# Designing an antibody Fv against a Bacillota helix-turn-helix protein

The target is a helix-turn-helix protein from Bacillota: MMRTSYDDRYRQIAKKIIYYRNLKGFSQEAFAAKIGISKSYLSKIEAPNSTKAYSLDVLFAIADGLEMDIASFFISNK

The starting Fv, with VH and VL each numbered sequentially: VH: QITLKESGPTLVKPTQTLTLTCTFSGFSRSTKDYIVSWIRQPPGKALEWLASIFSGGSTAYNPSLKSRLTVTKDTSKNQVVLTMTNMDPVDTATYYCARMESRPSIYWGQGTLVTVSS VL: DIQMTQSPSSLSTSVGDRVTITCRASQDIFSFLAWYQQKPGKAPKLLIYDASKLASGVASRFSGSGSGTDFTFTISSLQPEDVATYFCQQMYNMLWTFGQGTKLEIK

Predicted starting complex, target first:
């Protein structure tokens, strides 16, 4: 029973990763290569129903690769 | 307010190359991330995405048309240019450019009808 | 490619009626879906983005809902000026795809 109380938060972060990665013109493969992770790992992070837990270091790498402030992943869309 | 206008020929003969220009105005210089896309609509038919160019310079193309399409940008002129080679009567359509910015907003040009006939 | 299947293809109804149009994606697209209105000879006009968010300047009678694969567009009370074709678009990936459209007419 890992992270079931946080699944919605991870889904929200995944949605933001997908949005900004597409806005900047990166495929999953190209972005994964850019930040030094596998495409398979990125795909799990972005999957709608994934329960993949990942470290804060990974989220920092994603934010840096997108040239974004990490706080942007936690701001609610209005 | 952002406005977009497509310009180029309205009549093209088969086998010729179509060049269309999308010109922008009214956008914020501070906007860092944006996408400019070309979309066409044959008369009475669904919209079909052709190509996009991203503010960072990367491009994406509809796989079924990729060999015929090139999109470039000229930031100093606020223009994006679409080139489509080997035009055929089936390519007759209204061609639109559209711009998407980081806040999910999308702005469309008025469109330009391009007729391909002998 | 993500296919967008829209239903119905046409609809004829009365002023004041509630209109419902659906769009189904061939895979989960989160809420990366937009709804457009298009009148003959005009560019598409964005009504709804992110599945449910009303675009600026759009009347409140328009709404959208859904997430994942099934999406619904609603006009709460049809007005004469709402005669148009309506279509959805996915923006989940860079290969944008559009629904085939629903032609809306007044009886």
């Amino acid at each position: 029973m890992m992270r079931t109380s946080y699944d919605d938060r991870y889904r929200q972060i995944a949605k933001k990763i997908i949005y900004y990665r597409n806005l900047k013109g990166f495929s999953q493969e190209a972005f994964a290569a850019k930040i030094g992770i596998s495409k398979s790992y990125l795909s799990k992070i972005e999957a709608p129903n994934s329960t993949k837990a990942y470290s804060l270091d990974v989220l920092f790498a994603i934010a840096d690769g997108l040239e974004m402030d990490i706080a942007s992943f936690f701001i609610s869309n209005k | 307010q952002i406005t977009l206008k497509e310009s180029g020929p309205t009549l093209v003969k088969p086998t010729q190359t179509l060049t269309l220009t999308c010109t922008f105005s009214g956008f914020s210089r501070s906007t860092k991330d944006y996408i400019v896309s070309w979309i066409r609509q044959p008369p009475g038919k669904a919209l079909e995405w052709l190509a996009s160019i991203f503010s960072g310079g990367s491009t994406a193309y509809n796989p079924s048309l990729k060999s015929r399409l090139t999109v470039t940008k000229d930031t100093s002129k606020n223009q994006v240019v679409l080139t489509m080679t080997n035009m055929d009567p089936v390519d007759t359509a209204t061609y639109y450019c559209a711009r998407m910015e980081s806040r999910p907003s999308i702005y469309w040009g008025q469109g330009t009808l391009v007729t391909v006939s002998s | 490619d993500i296919q967008m299947t829209q239903s119905p293809s046409s609809l004829s109804t009365s002023v004041g009626d509630r209109v419902t149009i659906t769009c189904r994606a061939s895979q989960d697209i989160f809420s990366f879906l937009a709804w457009y209105q298009q009148k003959p000879g005009k560019a598409p006009k964005l009504l709804i983005y992110d599945a449910s968010k009303l675009a600026s300047g759009v009347a409140s009678r328009f709404s959208g809902s859904g997430s994942g694969t099934d999406f619904t567009f609603t006009i709460s009370s049809l007005q004469p000026e709402d005669v148009a074709t309506y279509f959805c678009q996915q923006m989940y990936n860079m290969l944008w795809t559009f629904g085939q459209g629903t032609k809306l007419e007044i009886k």

All structures and outcomes here come from computation, and none has been measured experimentally.

## The CDR3 loops and their neighbors

The first variant combines VH R103L in CDR-H3 with VL Y92A and N93S in CDR-L3, and is predicted to hold the target more loosely than the starting design does. The Fv settles into a different pose. VL Y92 originally lies against target I18 and hydrogen bonds through its backbone to target N22, whereas the alanine's backbone bonds to target Y20. VH L103 now meets target N22 and L23, and VL S93 grazes target Y19. With so much rearranged, no single substitution can be blamed.

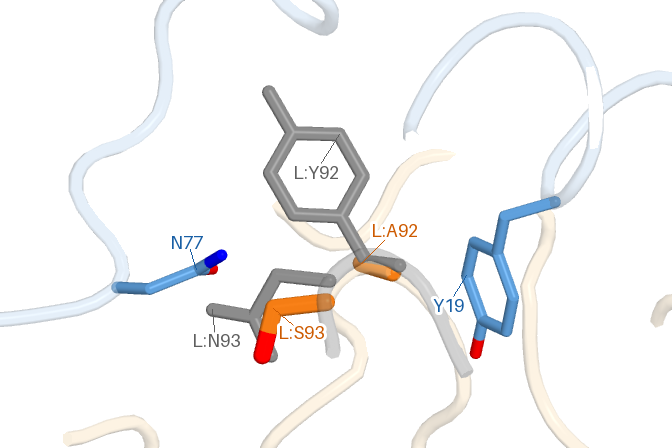
VL Y92A and N93S near target Y19 and N77, with the old binder laid onto the new pose, old side chains gray, new ones orange and target residues blue. The close-ups each come from a single predicted structure, whose polar contacts are dashed; the discussion ignores those that don't recur across predictions.

Versus the starting design, still the best so far, VH M100F in CDR-H3 is predicted to bind about equally well. The methionine only brushes target Y19, and the phenylalanine finds no lasting partner. Elsewhere, VH S58 gains a hydrogen bond to the target G25 backbone and VL M94 reaches target F26, with no net benefit.

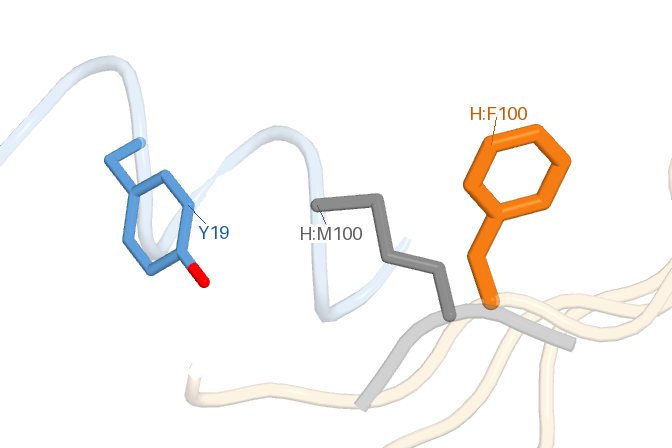
VH M100F beside target Y19.

Relative to the best design so far, VH F54Y and R103Y with VL F30I seem to disfavor complex formation in the model. In CDR-H2, VH Y54 keeps target K24 and G25 but loses L23. VH Y103 rests on target Y19 and bonds to it through its backbone, while VH S102 loses its own bond there. In CDR-L1, VL F30 spans target R11, A14, K15, I18, A47 and P48, of which isoleucine retains K15 and P48. Which loss matters is unresolved.

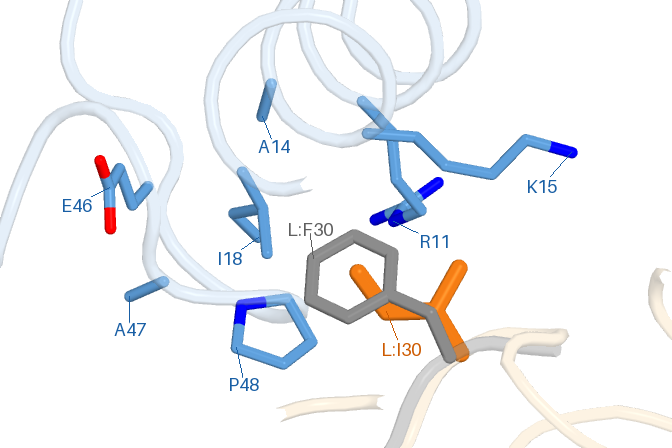
VL F30I with target R11, A14, K15, I18 and E46 to P48.

After VL Y92M alone, the binder is predicted to hold on far more loosely than the best design so far. No reliable pose emerges, so the methionine's contacts are unknown. A reasonable inference is that the rigid ring against target I18 helps position the loop's backbone for target N22, something a flexible side chain does poorly.

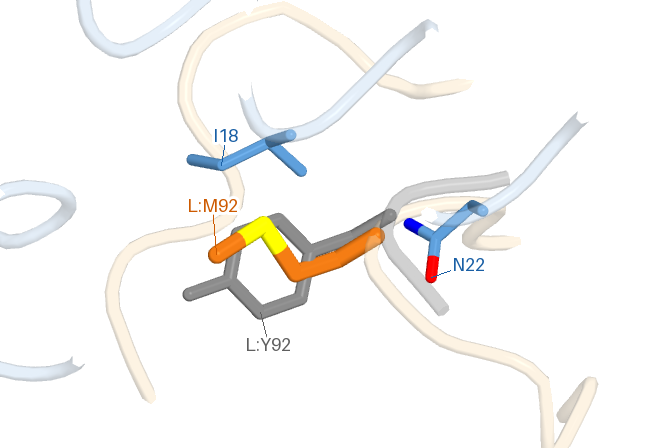
VL Y92M with target I18 and N22.

Compared with the best design so far, VL M94Q in CDR-L3 is predicted to bind better, and it is carried forward. Methionine lies against target G25 and S27, while glutamine sits against target N22, where an amide plausibly suits the polar surroundings. The VH S58 bond to the target G25 backbone also appears, but it accompanies VH M100F without benefit, so it is unlikely to be the whole reason.

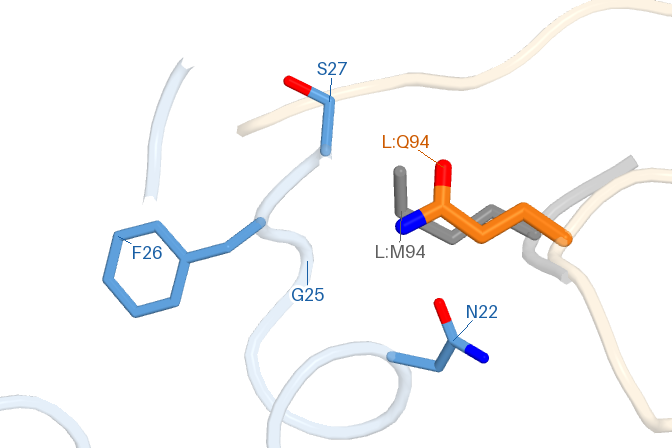
VL M94Q among target N22, G25, F26 and S27.

Next door, VL L95S seems to leave modelled complex formation unaffected relative to the best design so far. Neither side chain engages the target steadily, which fits the indifference to size and polarity. Leucine stays.

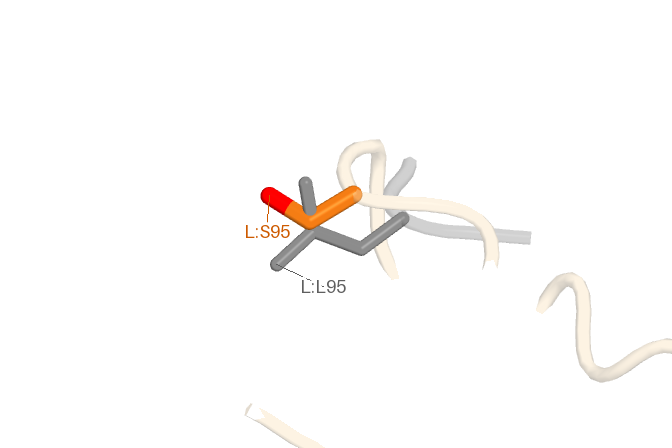
VL L95S, with no target residue near enough to draw.

With VL Q94L, the expected grip on the target is looser than that of the best design so far. Leucine still touches target N22, and VL F30 even picks up target A47, so lost packing does not explain it. Since glutamine outperforms both methionine and leucine, this position probably prefers a side chain that can hydrogen bond.

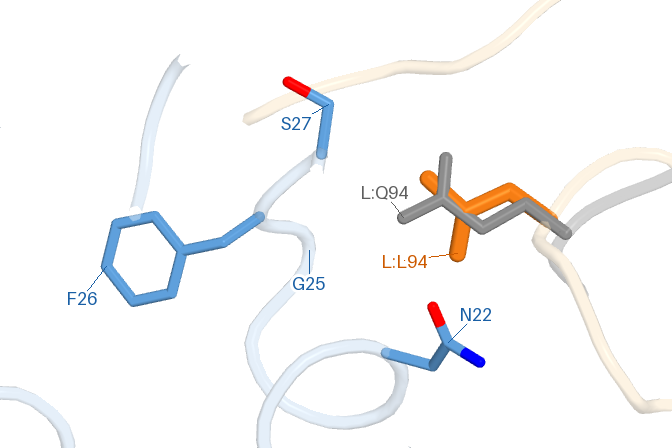
VL Q94L with target N22, G25, F26 and S27.

## CDR-H1, the CDR3 loops and the target helix

Against the best design so far, VH D33S in CDR-H1 is predicted to bind worse. Aspartate contacts target L23 and K24 and forms a salt bridge with the lysine. The shorter, neutral serine keeps only target L23, so the missing charge pair is the likely cost.

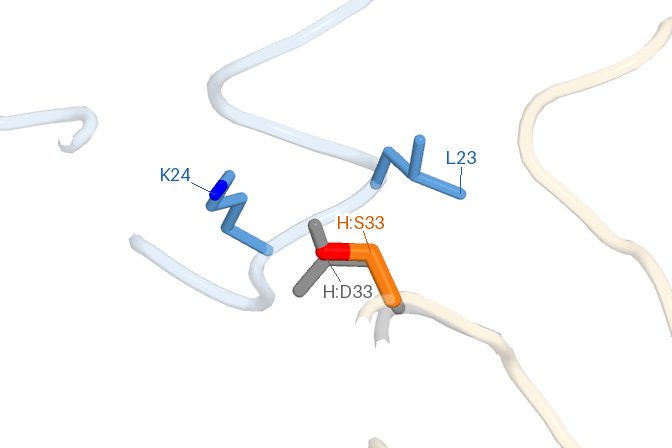
VH D33S beside target L23 and K24.

Relative to the best design so far, VH R103L with VL M91L and N93T seems to favor complex formation in the model, and all three are kept. The contacts at these CDR3 positions explain little. By now VH R103 bonds to target Y19 through its backbone, which leucine does too. VL L91 newly grazes target N22, and VL T93 grazes it just as the asparagine does. Removing a positive charge opposite a lysine-rich surface may help, but that effect is not isolated.

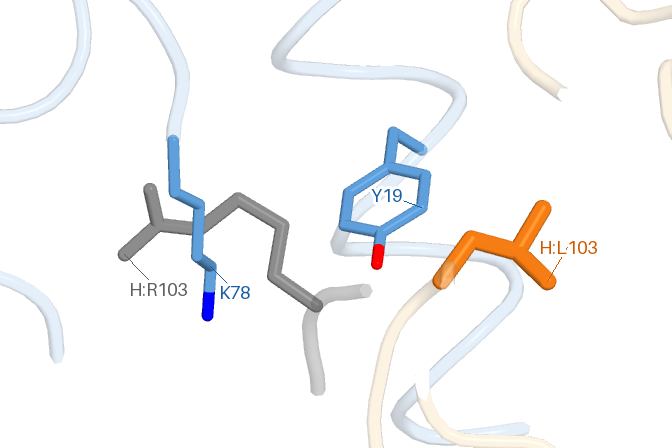
VH R103L with target Y19 and K78.

## CDR-H2 and the VL loops

After VH G56S with VL F30L and Y92I, the binder is computed to hold the target less tightly than the best design so far does. VH S56 adds only a glancing contact with target K24. VL L30 retains just target P48, and VL I92 keeps the backbone bond to target N22, so neither covers target I18 any longer. The VH S58 bond to target G25 and the VL D28 salt bridge to target R11 also disappear.

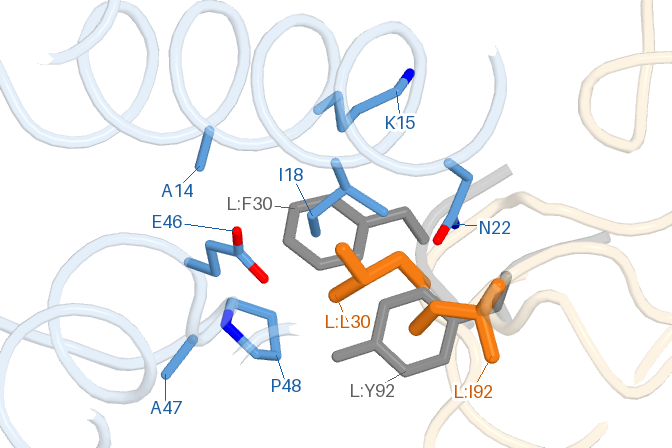
VL F30L and Y92I with target residues including K15, I18, N22 and P48.

Versus the best design so far, VH F54W with VL S31Y and Q94I is predicted to bind far worse, and the Fv cannot be placed with confidence. Beforehand, VH F54 rests on target G25, VL S31 hydrogen bonds to target K15, and VL Q94 has acquired a bond to the target F26 backbone. Added bulk or lost polar groups could each be responsible.

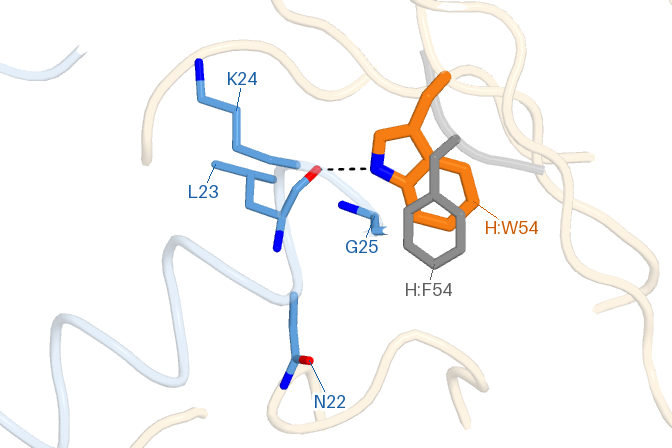
VH F54W near target N22 to G25.

VH K32R and F54N with VL D28Q appear to strongly disfavor the modelled complex relative to the best design so far. Again there is no trustworthy pose. VH K32 pairs with target E67 while sitting near the like charge of target K24, and arginine preserves its positive charge. The other substitutions remove the ring over target G25 and the acid that pairs with target R11. These are harsher chemical changes, though their effects cannot be separated.

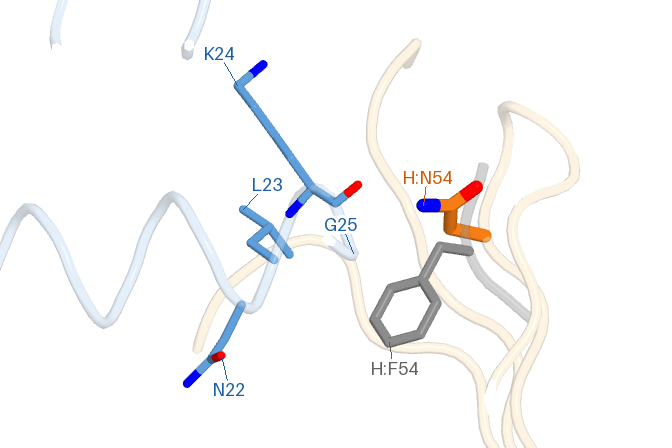
VH F54N near target N22 to G25, with the variant laid onto the earlier design's pose.

With VH F54Y plus VL F32L and Y92N, the predicted hold is looser than for the best design so far. VH Y54 touches target L23 as well as G25, and VL L32 keeps the phenylalanine's contacts with target K15, I18 and Y19. VL N92 preserves the backbone bond to target N22 but leaves I18, as isoleucine does. VL Q94 also loses its bond to target F26, and a new one from VL S67 to target R11 apparently fails to compensate.

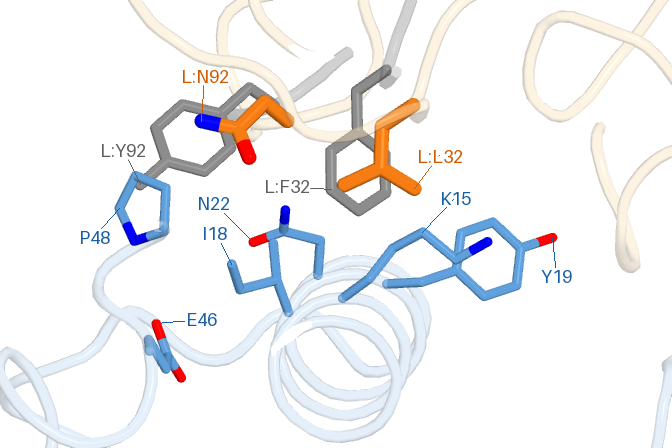
VL F32L and Y92N with target residues including K15, I18, Y19 and N22.

## The CDR1 and CDR2 loops

Compared with the best design so far, VH S30T and V36E with VL F32L are predicted to bind better, and all three carry forward. Neither CDR-H1 position has a steady target contact before or after. VL L32 covers target K15, I18 and Y19 as phenylalanine does, so an aliphatic side chain appears sufficient. VH S102 gains a hydrogen bond to target Y19, which may contribute but cannot be traced to one substitution.

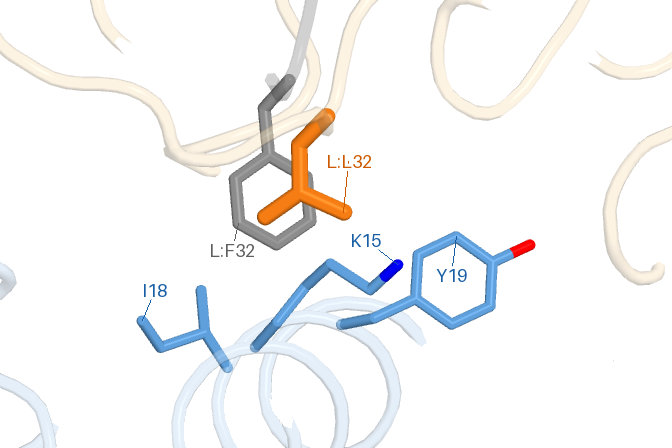
VL F32L with target K15, I18 and Y19.

Relative to the best design so far, VH F54L with VL F30V and L91T seems to heavily disfavor the computed complex, leaving no dependable pose. The variant removes the rings over target G25 and the target K15/P48 patch, and alters a marginal contact with target N22. Without new contacts to inspect, the cause stays open.

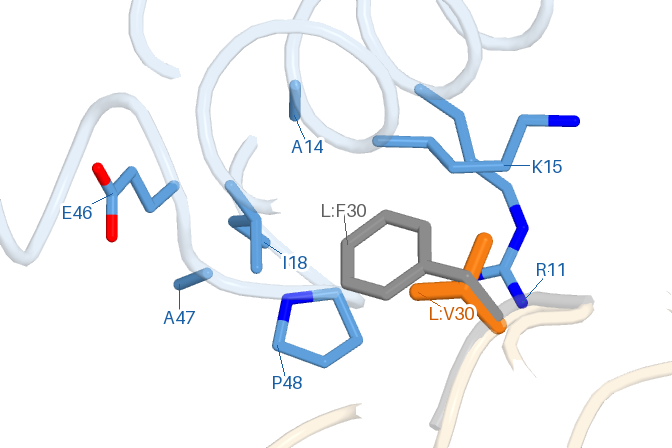
VL F30V near target R11, K15, I18 and P48, with the variant laid onto the earlier design's pose.

After VL F30T alone, the binder is expected to hold on about as tightly as the best design so far. Threonine keeps target K15 and P48 but gives up R11, A14 and I18, while VL D28 gains a hydrogen bond to target N49 that may offset the loss. Phenylalanine stays, but its broad footprint looks replaceable, which cautions against blaming this position for the earlier combined variants.

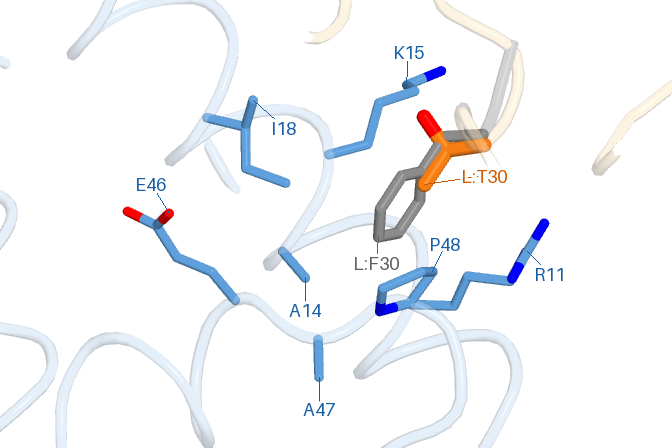
VL F30T with target R11, A14, K15, I18 and E46 to P48.

Versus the best design so far, VH F54Y with VL S31T and D50A is predicted to bind worse. VH Y54 still rests on target G25, and VL T31 preserves the hydrogen bond to target K15. In CDR-L2, however, VL A50 cannot replace the aspartate's salt bridge to that lysine. This is a plausible cause, although VL Q94 also loses its bond to target F26.

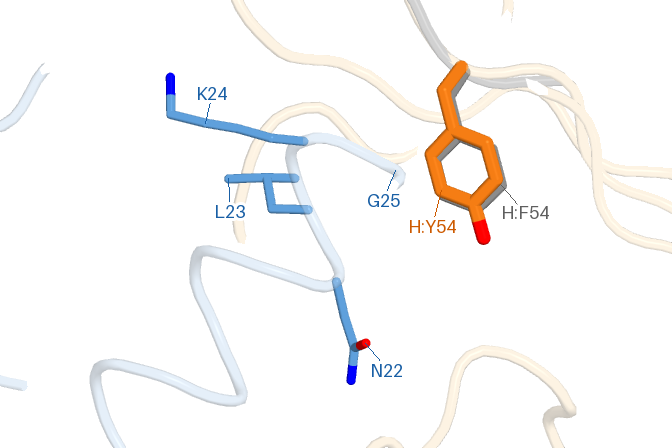
VH F54Y beside target N22 to G25.

## What this target wants from a binder

The best design overall carries VH S30T, V36E and R103L with VL F32L, M91L, N93T and M94Q, and is predicted to bind far better than the start: VH: QITLKESGPTLVKPTQTLTLTCTFSGFSRTTKDYIESWIRQPPGKALEWLASIFSGGSTAYNPSLKSRLTVTKDTSKNQVVLTMTNMDPVDTATYYCARMESLPSIYWGQGTLVTVSS VL: DIQMTQSPSSLSTSVGDRVTITCRASQDIFSLLAWYQQKPGKAPKLLIYDASKLASGVASRFSGSGSGTDFTFTISSLQPEDVATYFCQQLYTQLWTFGQGTKLEIK

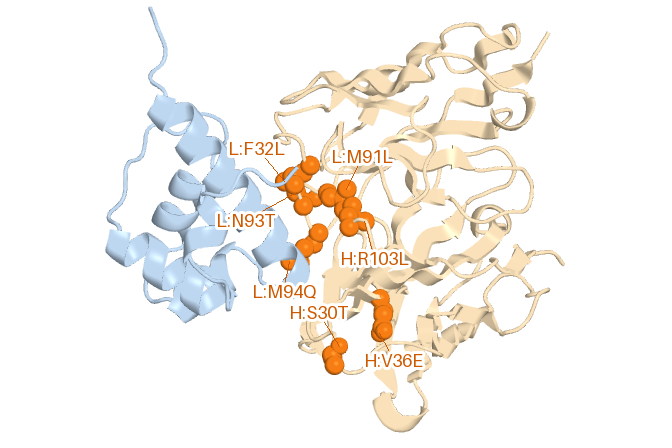
The whole final complex, with the target pale blue, the binder pale orange and side chains that differ from the start as orange spheres.

The predictions favor hydrophobic cover along the target helix at I18, Y19 and L23, flanked by polar partners. Single substitutions give the clearest preferences: tyrosine at VL 92 against target I18, glutamine at VL 94 near target N22 and the F26 backbone, and an acid at VH 33 for target K24.

Combined variants suggest, less firmly, keeping acids at VL 28 and VL 50 for target R11 and K15, a small hydrogen-bonding residue at VL 31, and phenylalanine at VH 54 over target G25. Every variant replacing that phenylalanine fares worse, though none changes it alone. There is more freedom at VL 32, which accepts leucine, at VL 30, which tolerates threonine, and at the barely engaged VH 100 and VL 95.

The predictions argue against removing the VL Y92 ring, making VL 94 hydrophobic, or neutralizing the acids that face the target's basic side chains.